# A nanobody against a Bacillales CYTH domain-containing protein

The target is a CYTH domain-containing protein from Bacillales, with the sequence: MSQEIEIEFKNLLTKDEYLKLKNTYTNHKMITQENHYFDTPFFHLKDMGSALRIREKSYGFQLTLKQPVKEGILETHQKLTPSEAKDMLENGGLIAGEVSDLLVKAGIPIQEIIHFGSLKTDRIEVPLGNNLLVLDHSKYLNKEDFEMEFEVKDRIEGESIFKKLLSNYKIPVRKTDNKIKRFYQEKIRQAT

The starting nanobody has the sequence: EVQLVESGGGVVQPGRSLRLSCAASGFTFSKKLMHWVRQAPGKGLEWIGNINKHGTITYNPSLKSLVTISRDDSTNTLYLQMNSLRAEDTAIYYCARKGYVFFEYNLFYFTYWGKGTLVTVSS

Computed backbone of the complex, before any changes:
Amino acid sequence: MSQEIEIEFKNLLTKDEYLKLKNTYTNHKMITQENHYFDTPFFHLKDMGSALRIREKSYGFQLTLKQPVKEGILETHQKLTPSEAKDMLENGGLIAGEVSDLLVKAGIPIQEIIHFGSLKTDRIEVPLGNNLLVLDHSKYLNKEDFEMEFEVKDRIEGESIFKKLLSNYKIPVRKTDNKIKRFYQEKIRQAT
Amino acid sequence: EVQLVESGGGVVQPGRSLRLSCAASGFTFSKKLMHWVRQAPGKGLEWIGNINKHGTITYNPSLKSLVTISRDDSTNTLYLQMNSLRAEDTAIYYCARKGYVFFEYNLFYFTYWGKGTLVTVSS
Repeated sequence: MSQEIEIEFKNLLTKDEYLKLKNTYTNHKMITQENHYFDTPFFHLKDMGSALRIREKSYGFQLTLKQPVKEGILETHQKLTPSEAKDMLENGGLIAGEVSDLLVKAGIPIQEIIHFGSLKTDRIEVPLGNNLLVLDHSKYLNKEDFEMEFEVKDRIEGESIFKKLLSNYKIPVRKTDNKIKRFYQEKIRQAT
Repeated sequence: EVQLVESGGGVVQPGRSLRLSCAASGFTFSKKLMHWVRQAPGKGLEWIGNINKHGTITYNPSLKSLVTISRDDSTNTLYLQMNSLRAEDTAIYYCARKGYVFFEYNLFYFTYWGKGTLVTVSS
């Protein structure tokens, strides 16, 4: 199945907070990935609360559509070949498949979709019980930031665990936008 | 080597029309999304629009009524038709395309640019 619902909590970190957490979880692999973000020039996906990306890793490319739903974020995934990814990055549009079908159904002009930016992330994933702690060091637009994400199966229990984790490391709660929104905000800030 | 060469610029009076061309070589033009961009004196880049391999055109809404983009894949040529020109349309006009190398963070949309063609709108 190419779809899933993701429930997660996010908190931006200072560099020192990130390093402290990274040093706590030293036995976990760091994987470099690049997120390539797509929208129409008029940001139709952003305006409906959705996001479209190609995630590039050393071993492959995955197209992902993120859509808001009542329970969280519905993610629809589609594997791409290197030549399909290169075509989308250079020439826009969408490769045929489930993602294309969903966006056509939503009335999105898929022929207008183009790549508008990329963000590199060094990611560490730490299983914690049935949940997943994620530590991200991201670089984009001559800026970097540090973030923790906590992916959970149950929102209420997960939020409680997440708040305890922040408290244990003396990390203040910080309202944190997702990566594509932070990318967009920085792009606008640099243009003004 | 990828080459993009704009032509057709010059001095024109307000209210007149002008057609710019972009000659492309060194790549498969018929498969590429092509863009027009301009830069007025002392100002930043302004995206005009693009045309994909299927002939689908997307325009900057502020310029949509003033311009028409077309392509001729048999001659590897991109066109910009500009009508009812105004003094504020004075700019260097560029054609451009994206290039991509895997794991590249380029913040600019376009890897390949022409040298541009100057359009001056003055009475």

Residues are numbered sequentially along each chain, not by an antibody scheme. All structures, and all verdicts on whether a change helps, harms or spares binding, are computed rather than measured.

The site spans helices, strands and loops of the target. At the outset, the nanobody's CDR1 meets the helical target residues E90 and N91, while CDR2 and nearby framework cover target P41, F42, Q111 and E112. CDR3 extends from target E90 across strands bearing H36, E56, F61 and H115. Each trial is compared with the reference, the best design so far, which is initially the starting nanobody.

## Trial 1: F102D + Y109F

With F102D + Y109F, both in CDR3, predicted affinity decreases. In the reference, binder F102 rests against target E56, F61 and P82, and binder Y109 hydrogen-bonds to target K187 and the F116 backbone. The variant cannot be placed reliably. An aspartate near acidic E56 could be costly, as could losing the tyrosine hydroxyl, but the trial does not separate the two.

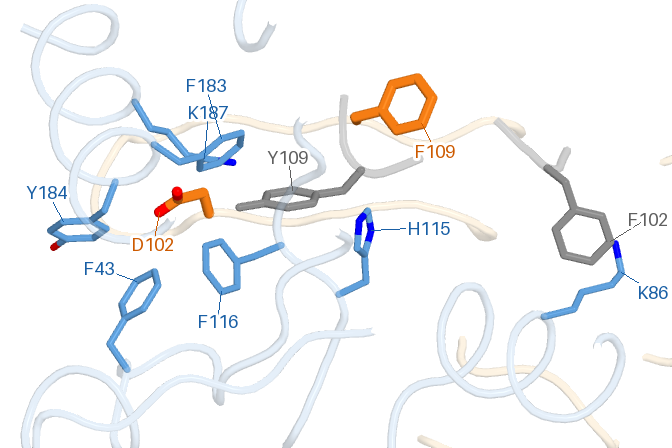
F102D + Y109F overlaid on the reference pose near target H115, F116 and K187, with old side chains gray, new ones orange and target residues blue. Dashes in these pictures mark polar contacts in a single prediction; only those that persist from model to model count as bonds in the text.

## Trial 2: F103K

The CDR3 replacement F103K leaves predicted affinity about the same. The phenylalanine lies along target E56, K57 and S58, with a backbone hydrogen bond to E56, whereas the lysine finds no lasting partner. The nanobody shifts: its Y100 loses a hydrogen bond to target E56, but its L107 picks up E56 and F61. Such exchanges may offset one another. The reference keeps F103.

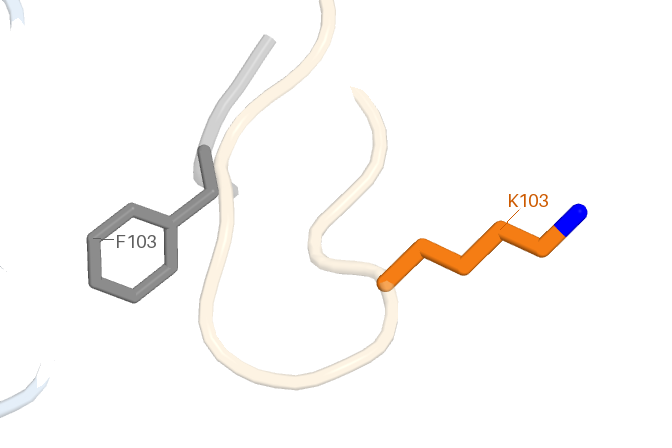
F103K, with the old binder overlaid on the new pose.

## Trial 3: L33I + R97K

The pair L33I + R97K makes the nanobody less likely to bind, by the model. In CDR1, L33 contacts target N91 and forms a backbone hydrogen bond with it; in CDR3, R97 forms a salt bridge with target E90. The variant's placement is uncertain. Both replacements preserve chemical class, which suggests that exact shape matters at one position or both.

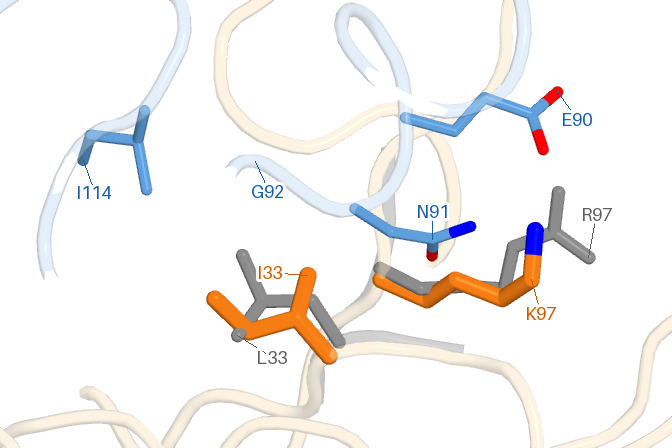
L33I + R97K beside target E90, N91, G92 and I114.

## Trial 4: K32Y

With K32Y in CDR1, the modelled interface improves greatly. The lysine's salt bridge to target E90 gives way to a tyrosine hydrogen bond, and the new residue lies against both E90 and N91. An exposed salt bridge often yields little because water competes for both charges, so a ring that covers surface while keeping a polar link plausibly offers more. The gain comes despite binder K98 losing its bond to the target H115 backbone. K32Y enters the reference.

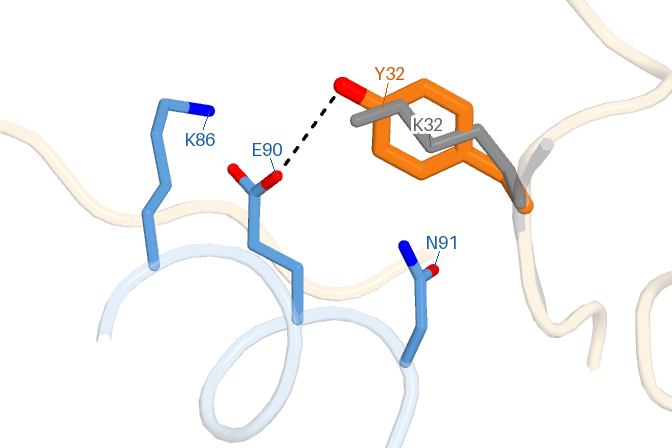
K32Y beside target K86, E90 and N91.

## Trial 5: N106F

Predicted affinity decreases sharply with N106F in CDR3. The asparagine only grazes target E34, and the variant has no dependable docked arrangement, so the contacts do not explain the loss. The bulky ring may crowd the interface or alter the loop's conformation.

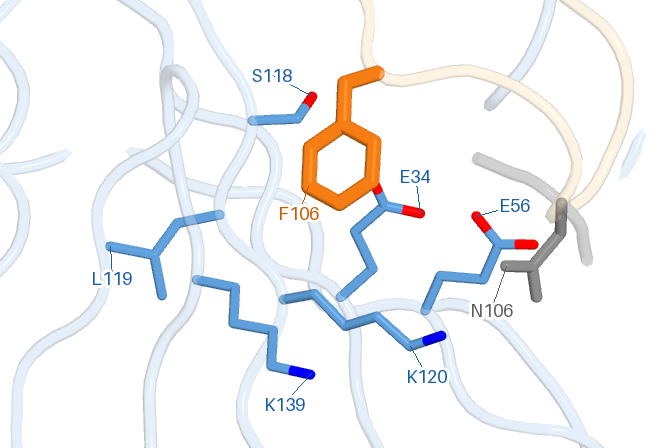
N106F overlaid on the reference pose near target E34, E56, S118 and K120.

## Trial 6: Y32L + Y109N

Under Y32L + Y109N, the modelled interface deteriorates severely. Binder Y32 engages target E90 and N91, while binder Y109 in this reference only brushes target H115. The model cannot settle on a placement for the variant. Leucine's inability to form a side-chain hydrogen bond with E90 is a plausible cause, though Y109N may contribute.

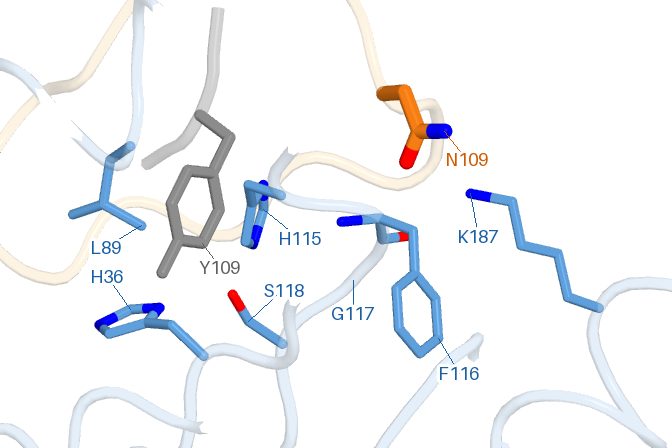
Y109N overlaid on the reference pose near target H36, H115 and S118.

## Trial 7: Y32R

The CDR1 replacement Y32R makes binding far less likely, by the model. Arginine forms a salt bridge with target E90, as the original lysine does, but gives up the tyrosine's close fit against E90 and N91. Both cations thus fare much worse than tyrosine, suggesting that covering this patch of helix matters more than pairing with its charge.

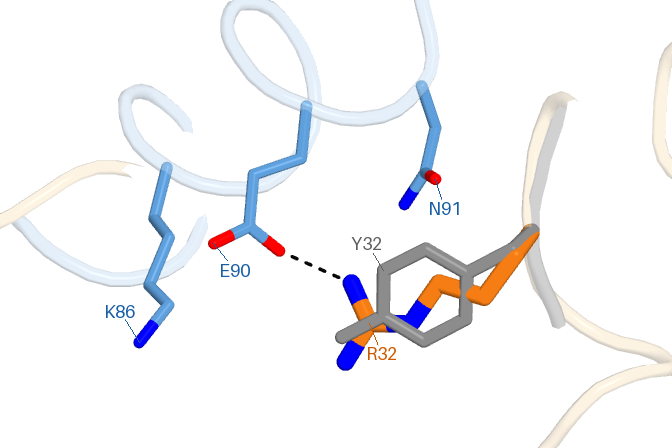
Y32R beside target K86, E90 and N91.

## Trial 8: Y59F

With Y59F in CDR2, the modelled interface holds about level. Either ring makes only glancing contact with target F42, so the hydroxyl appears to add little at this peripheral position. The reference retains Y59.

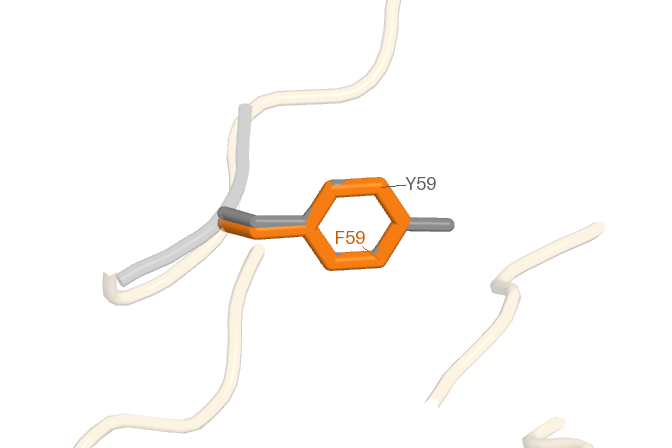
Y59F, with no target residue near enough to be drawn.

## Trial 9: K31E + N106S

After K31E + N106S, the nanobody is about as likely to bind as before, by the model. In CDR1, residue 31 keeps its backbone hydrogen bond to target N91, which may be why a charge reversal is tolerated. In CDR3, serine gives up the asparagine's marginal contact with target E34. Taken with N106F, this suggests that binder position 106 accepts small polar residues more readily than a large ring. Neither replacement is carried forward.

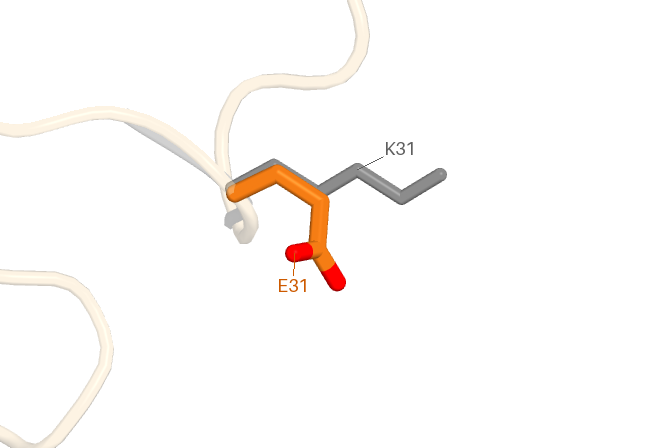
K31E, with no target residue within drawing distance.

## Trial 10: Y109H

The modelled interface deteriorates with Y109H in CDR3. A faint contact with target H115 is exchanged for faint ones with E34 and S118. Nearby, binder K98 and Y100 gain hydrogen bonds to target H115, but K98 loses contact with target E90 and Y100 its bond to target E56. The cost may therefore be indirect, arising from how the rest of the loop sits.

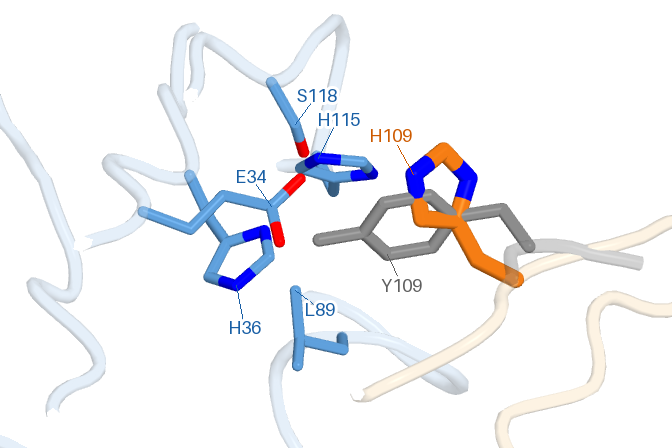
Y109H among target E34, H36, L89, H115 and S118.

## Trial 11: Y100K

With Y100K in CDR3, predicted affinity decreases steeply. The tyrosine spans strand and helix on the target, hydrogen-bonding to E56, leaning on L89 and making a backbone hydrogen bond to E90. No credible complex emerges for the variant. Although lysine might seem suited to two glutamates, it probably cannot replace a rigid ring that supplies both nonpolar surface and a well-positioned hydroxyl.

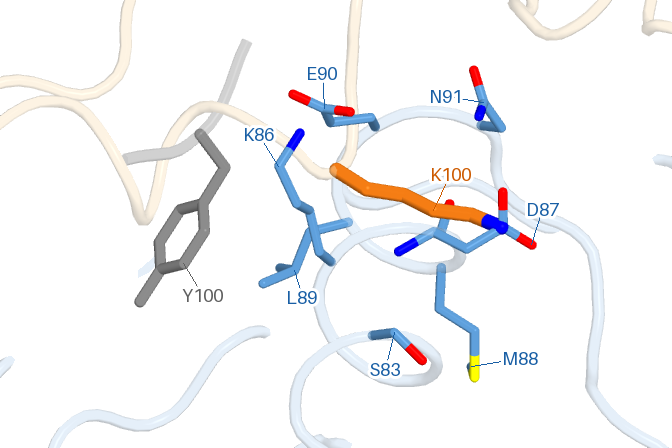
Y100K overlaid on the reference pose near target K86, L89, E90 and N91.

## Trial 12: K98Q

The CDR3 replacement K98Q leaves the nanobody much less likely to bind, by the model. The lysine lies against target E90 and H115 and hydrogen-bonds to the latter; with glutamine, the binding geometry becomes uncertain. Glutamine can also donate hydrogen bonds, so the missing ingredient may be lysine's reach or its positive charge near E90.

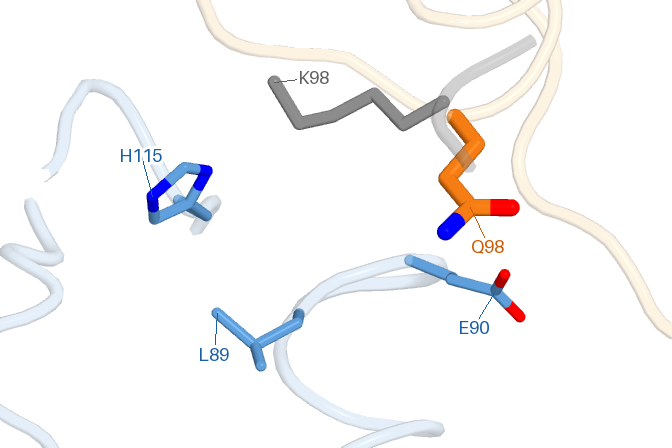
K98Q overlaid on the reference pose near target L89, E90 and H115.

## Trial 13: Y32N + G99S

For Y32N + G99S, predicted affinity decreases greatly. Binder Y32 covers target E90 and N91, while G99 in CDR3 only skims E90. The variant is not positioned with any certainty. Asparagine may be too short to stand in for tyrosine, and serine may restrict a backbone shape that glycine allows, but neither effect is isolated.

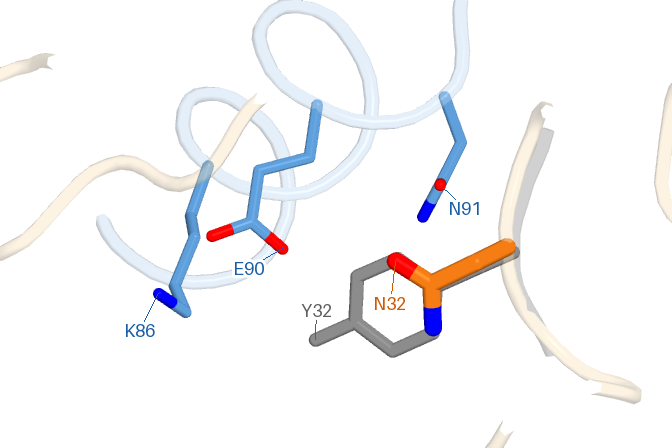
Y32N beside target K86, E90 and N91.

## Trial 14: T58V

Predicted affinity increases with T58V in CDR2. In the reference, threonine contacts target P41; valine keeps that contact and adds F42 and E112. The side chains are nearly the same shape, with a methyl replacing a hydroxyl, so the gain probably reflects a better match to the nonpolar proline and phenylalanine. T58V joins K32Y in the reference.

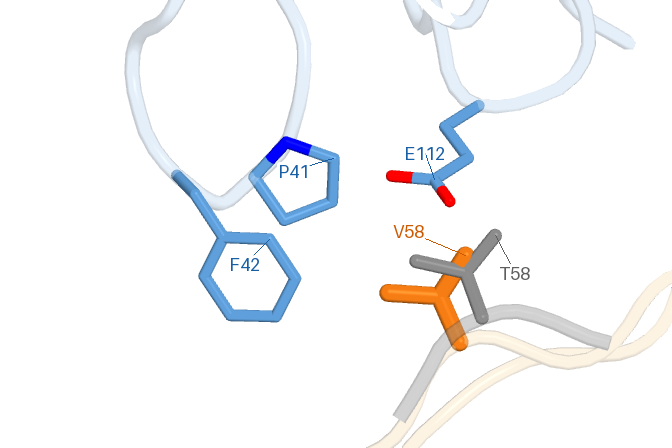
T58V beside target P41, F42 and E112.

## Trial 15: E104G

With E104G in CDR3, the modelled interface deteriorates sharply. The glutamate has no persistent target partner, yet on its replacement the nanobody shifts, leaving the glycine in slight contact with target P41 and F43. Lost direct contacts cannot account for this result. Glycine may loosen a loop whose shape positions the neighbouring residues.

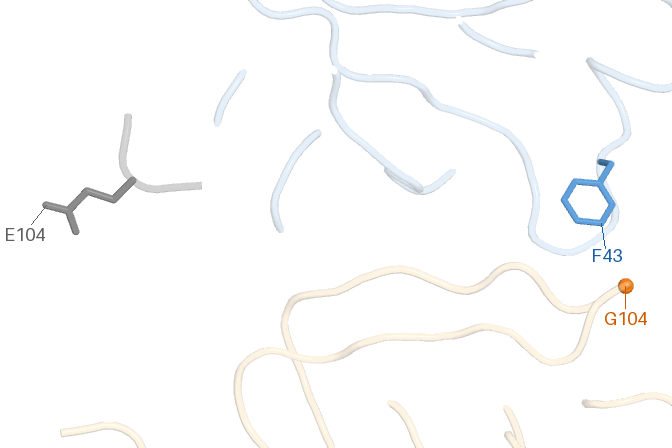
E104G near target F43, with the old binder overlaid on the new pose.

## Trial 16: F102L + Y105F

The CDR3 pair F102L + Y105F makes the nanobody more likely to bind, by the model. Leucine preserves the contacts of binder position 102 with target F61, P82 and K86. Where Y105 has no stable partner, F105 settles against target T32, Q33, E34, E56, K57 and S58 and forms a backbone hydrogen bond to K120.

The nanobody also repositions, its Y100 gaining hydrogen bonds to target E34 and H36 while its K98 loses one to H115. Removing the hydroxyl may let the ring at 105 lie closer to the strands, but the smaller leucine could also enable the move. Both replacements enter the reference.

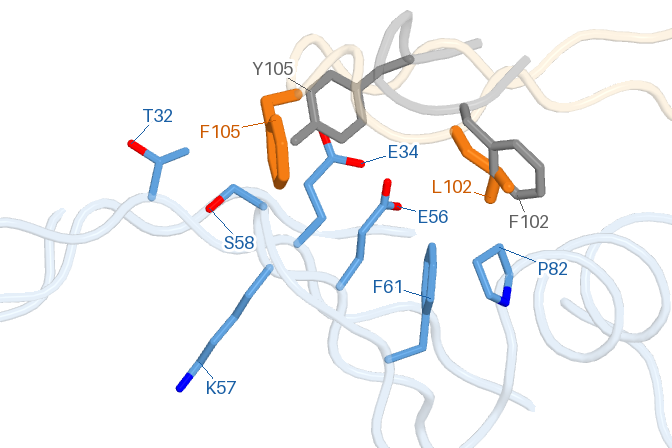
F102L + Y105F near target T32, E34, E56, F61 and P82, with the old binder overlaid on the new pose.

## Trial 17: F103L

With F103L in CDR3, predicted affinity decreases greatly. The phenylalanine rests on target S58 and F61 and makes a backbone hydrogen bond to E56; leucine sustains none of this. Binder Y100 also trades target E34 and H36 for new links to L89, E90 and H115. Since F103K is neutral in the starting design, the ring's value seems to depend on the surrounding loop and whether it can find compensating contacts.

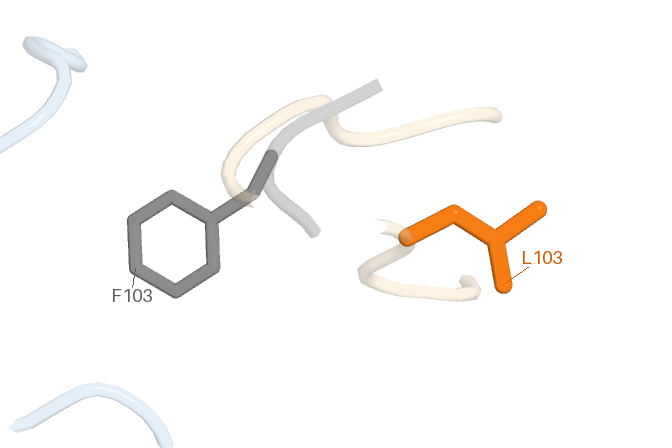
F103L, with the old binder overlaid on the new pose.

## The resulting design

The best design carries K32Y + T58V + F102L + Y105F. Its interface is confidently predicted, and by the model it is far more likely to bind than the starting nanobody.

Its sequence is: EVQLVESGGGVVQPGRSLRLSCAASGFTFSKYLMHWVRQAPGKGLEWIGNINKHGTIVYNPSLKSLVTISRDDSTNTLYLQMNSLRAEDTAIYYCARKGYVLFEFNLFYFTYWGKGTLVTVSS

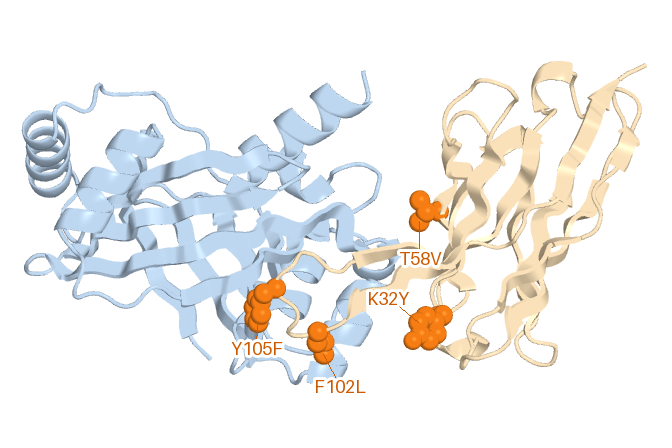
The whole final complex, with the target pale blue, the binder pale orange and the side chains of K32Y + T58V + F102L + Y105F as orange spheres.

## What this target wants from a binder

At target E90 and N91, the predictions favor tyrosine at binder position 32 over lysine or arginine, supported by binder L33 and the salt bridge from R97. At target P41 and F42, they favor nonpolar valine at binder position 58, alongside framework W47 and P61.

Across the target's strands, the favored CDR3 presents Y100 for hydrogen bonds to target E34, H36 and E56, with hydrophobic L102, F103, F105 and L107 covering the surrounding surface. The evidence for L102 and F105 applies to the pair. Lysine is preferred to glutamine at binder position 98, although that comparison precedes the final repositioning.

The predictions argue against lysine at binder position 100, leucine at 103 in the final loop, glycine at 104, a bulky ring at 106 and histidine at 109. Binder positions 31 and 59 tolerate the replacements tried, but within CDR3, sparse contact with the target is a poor guide to what can safely be changed.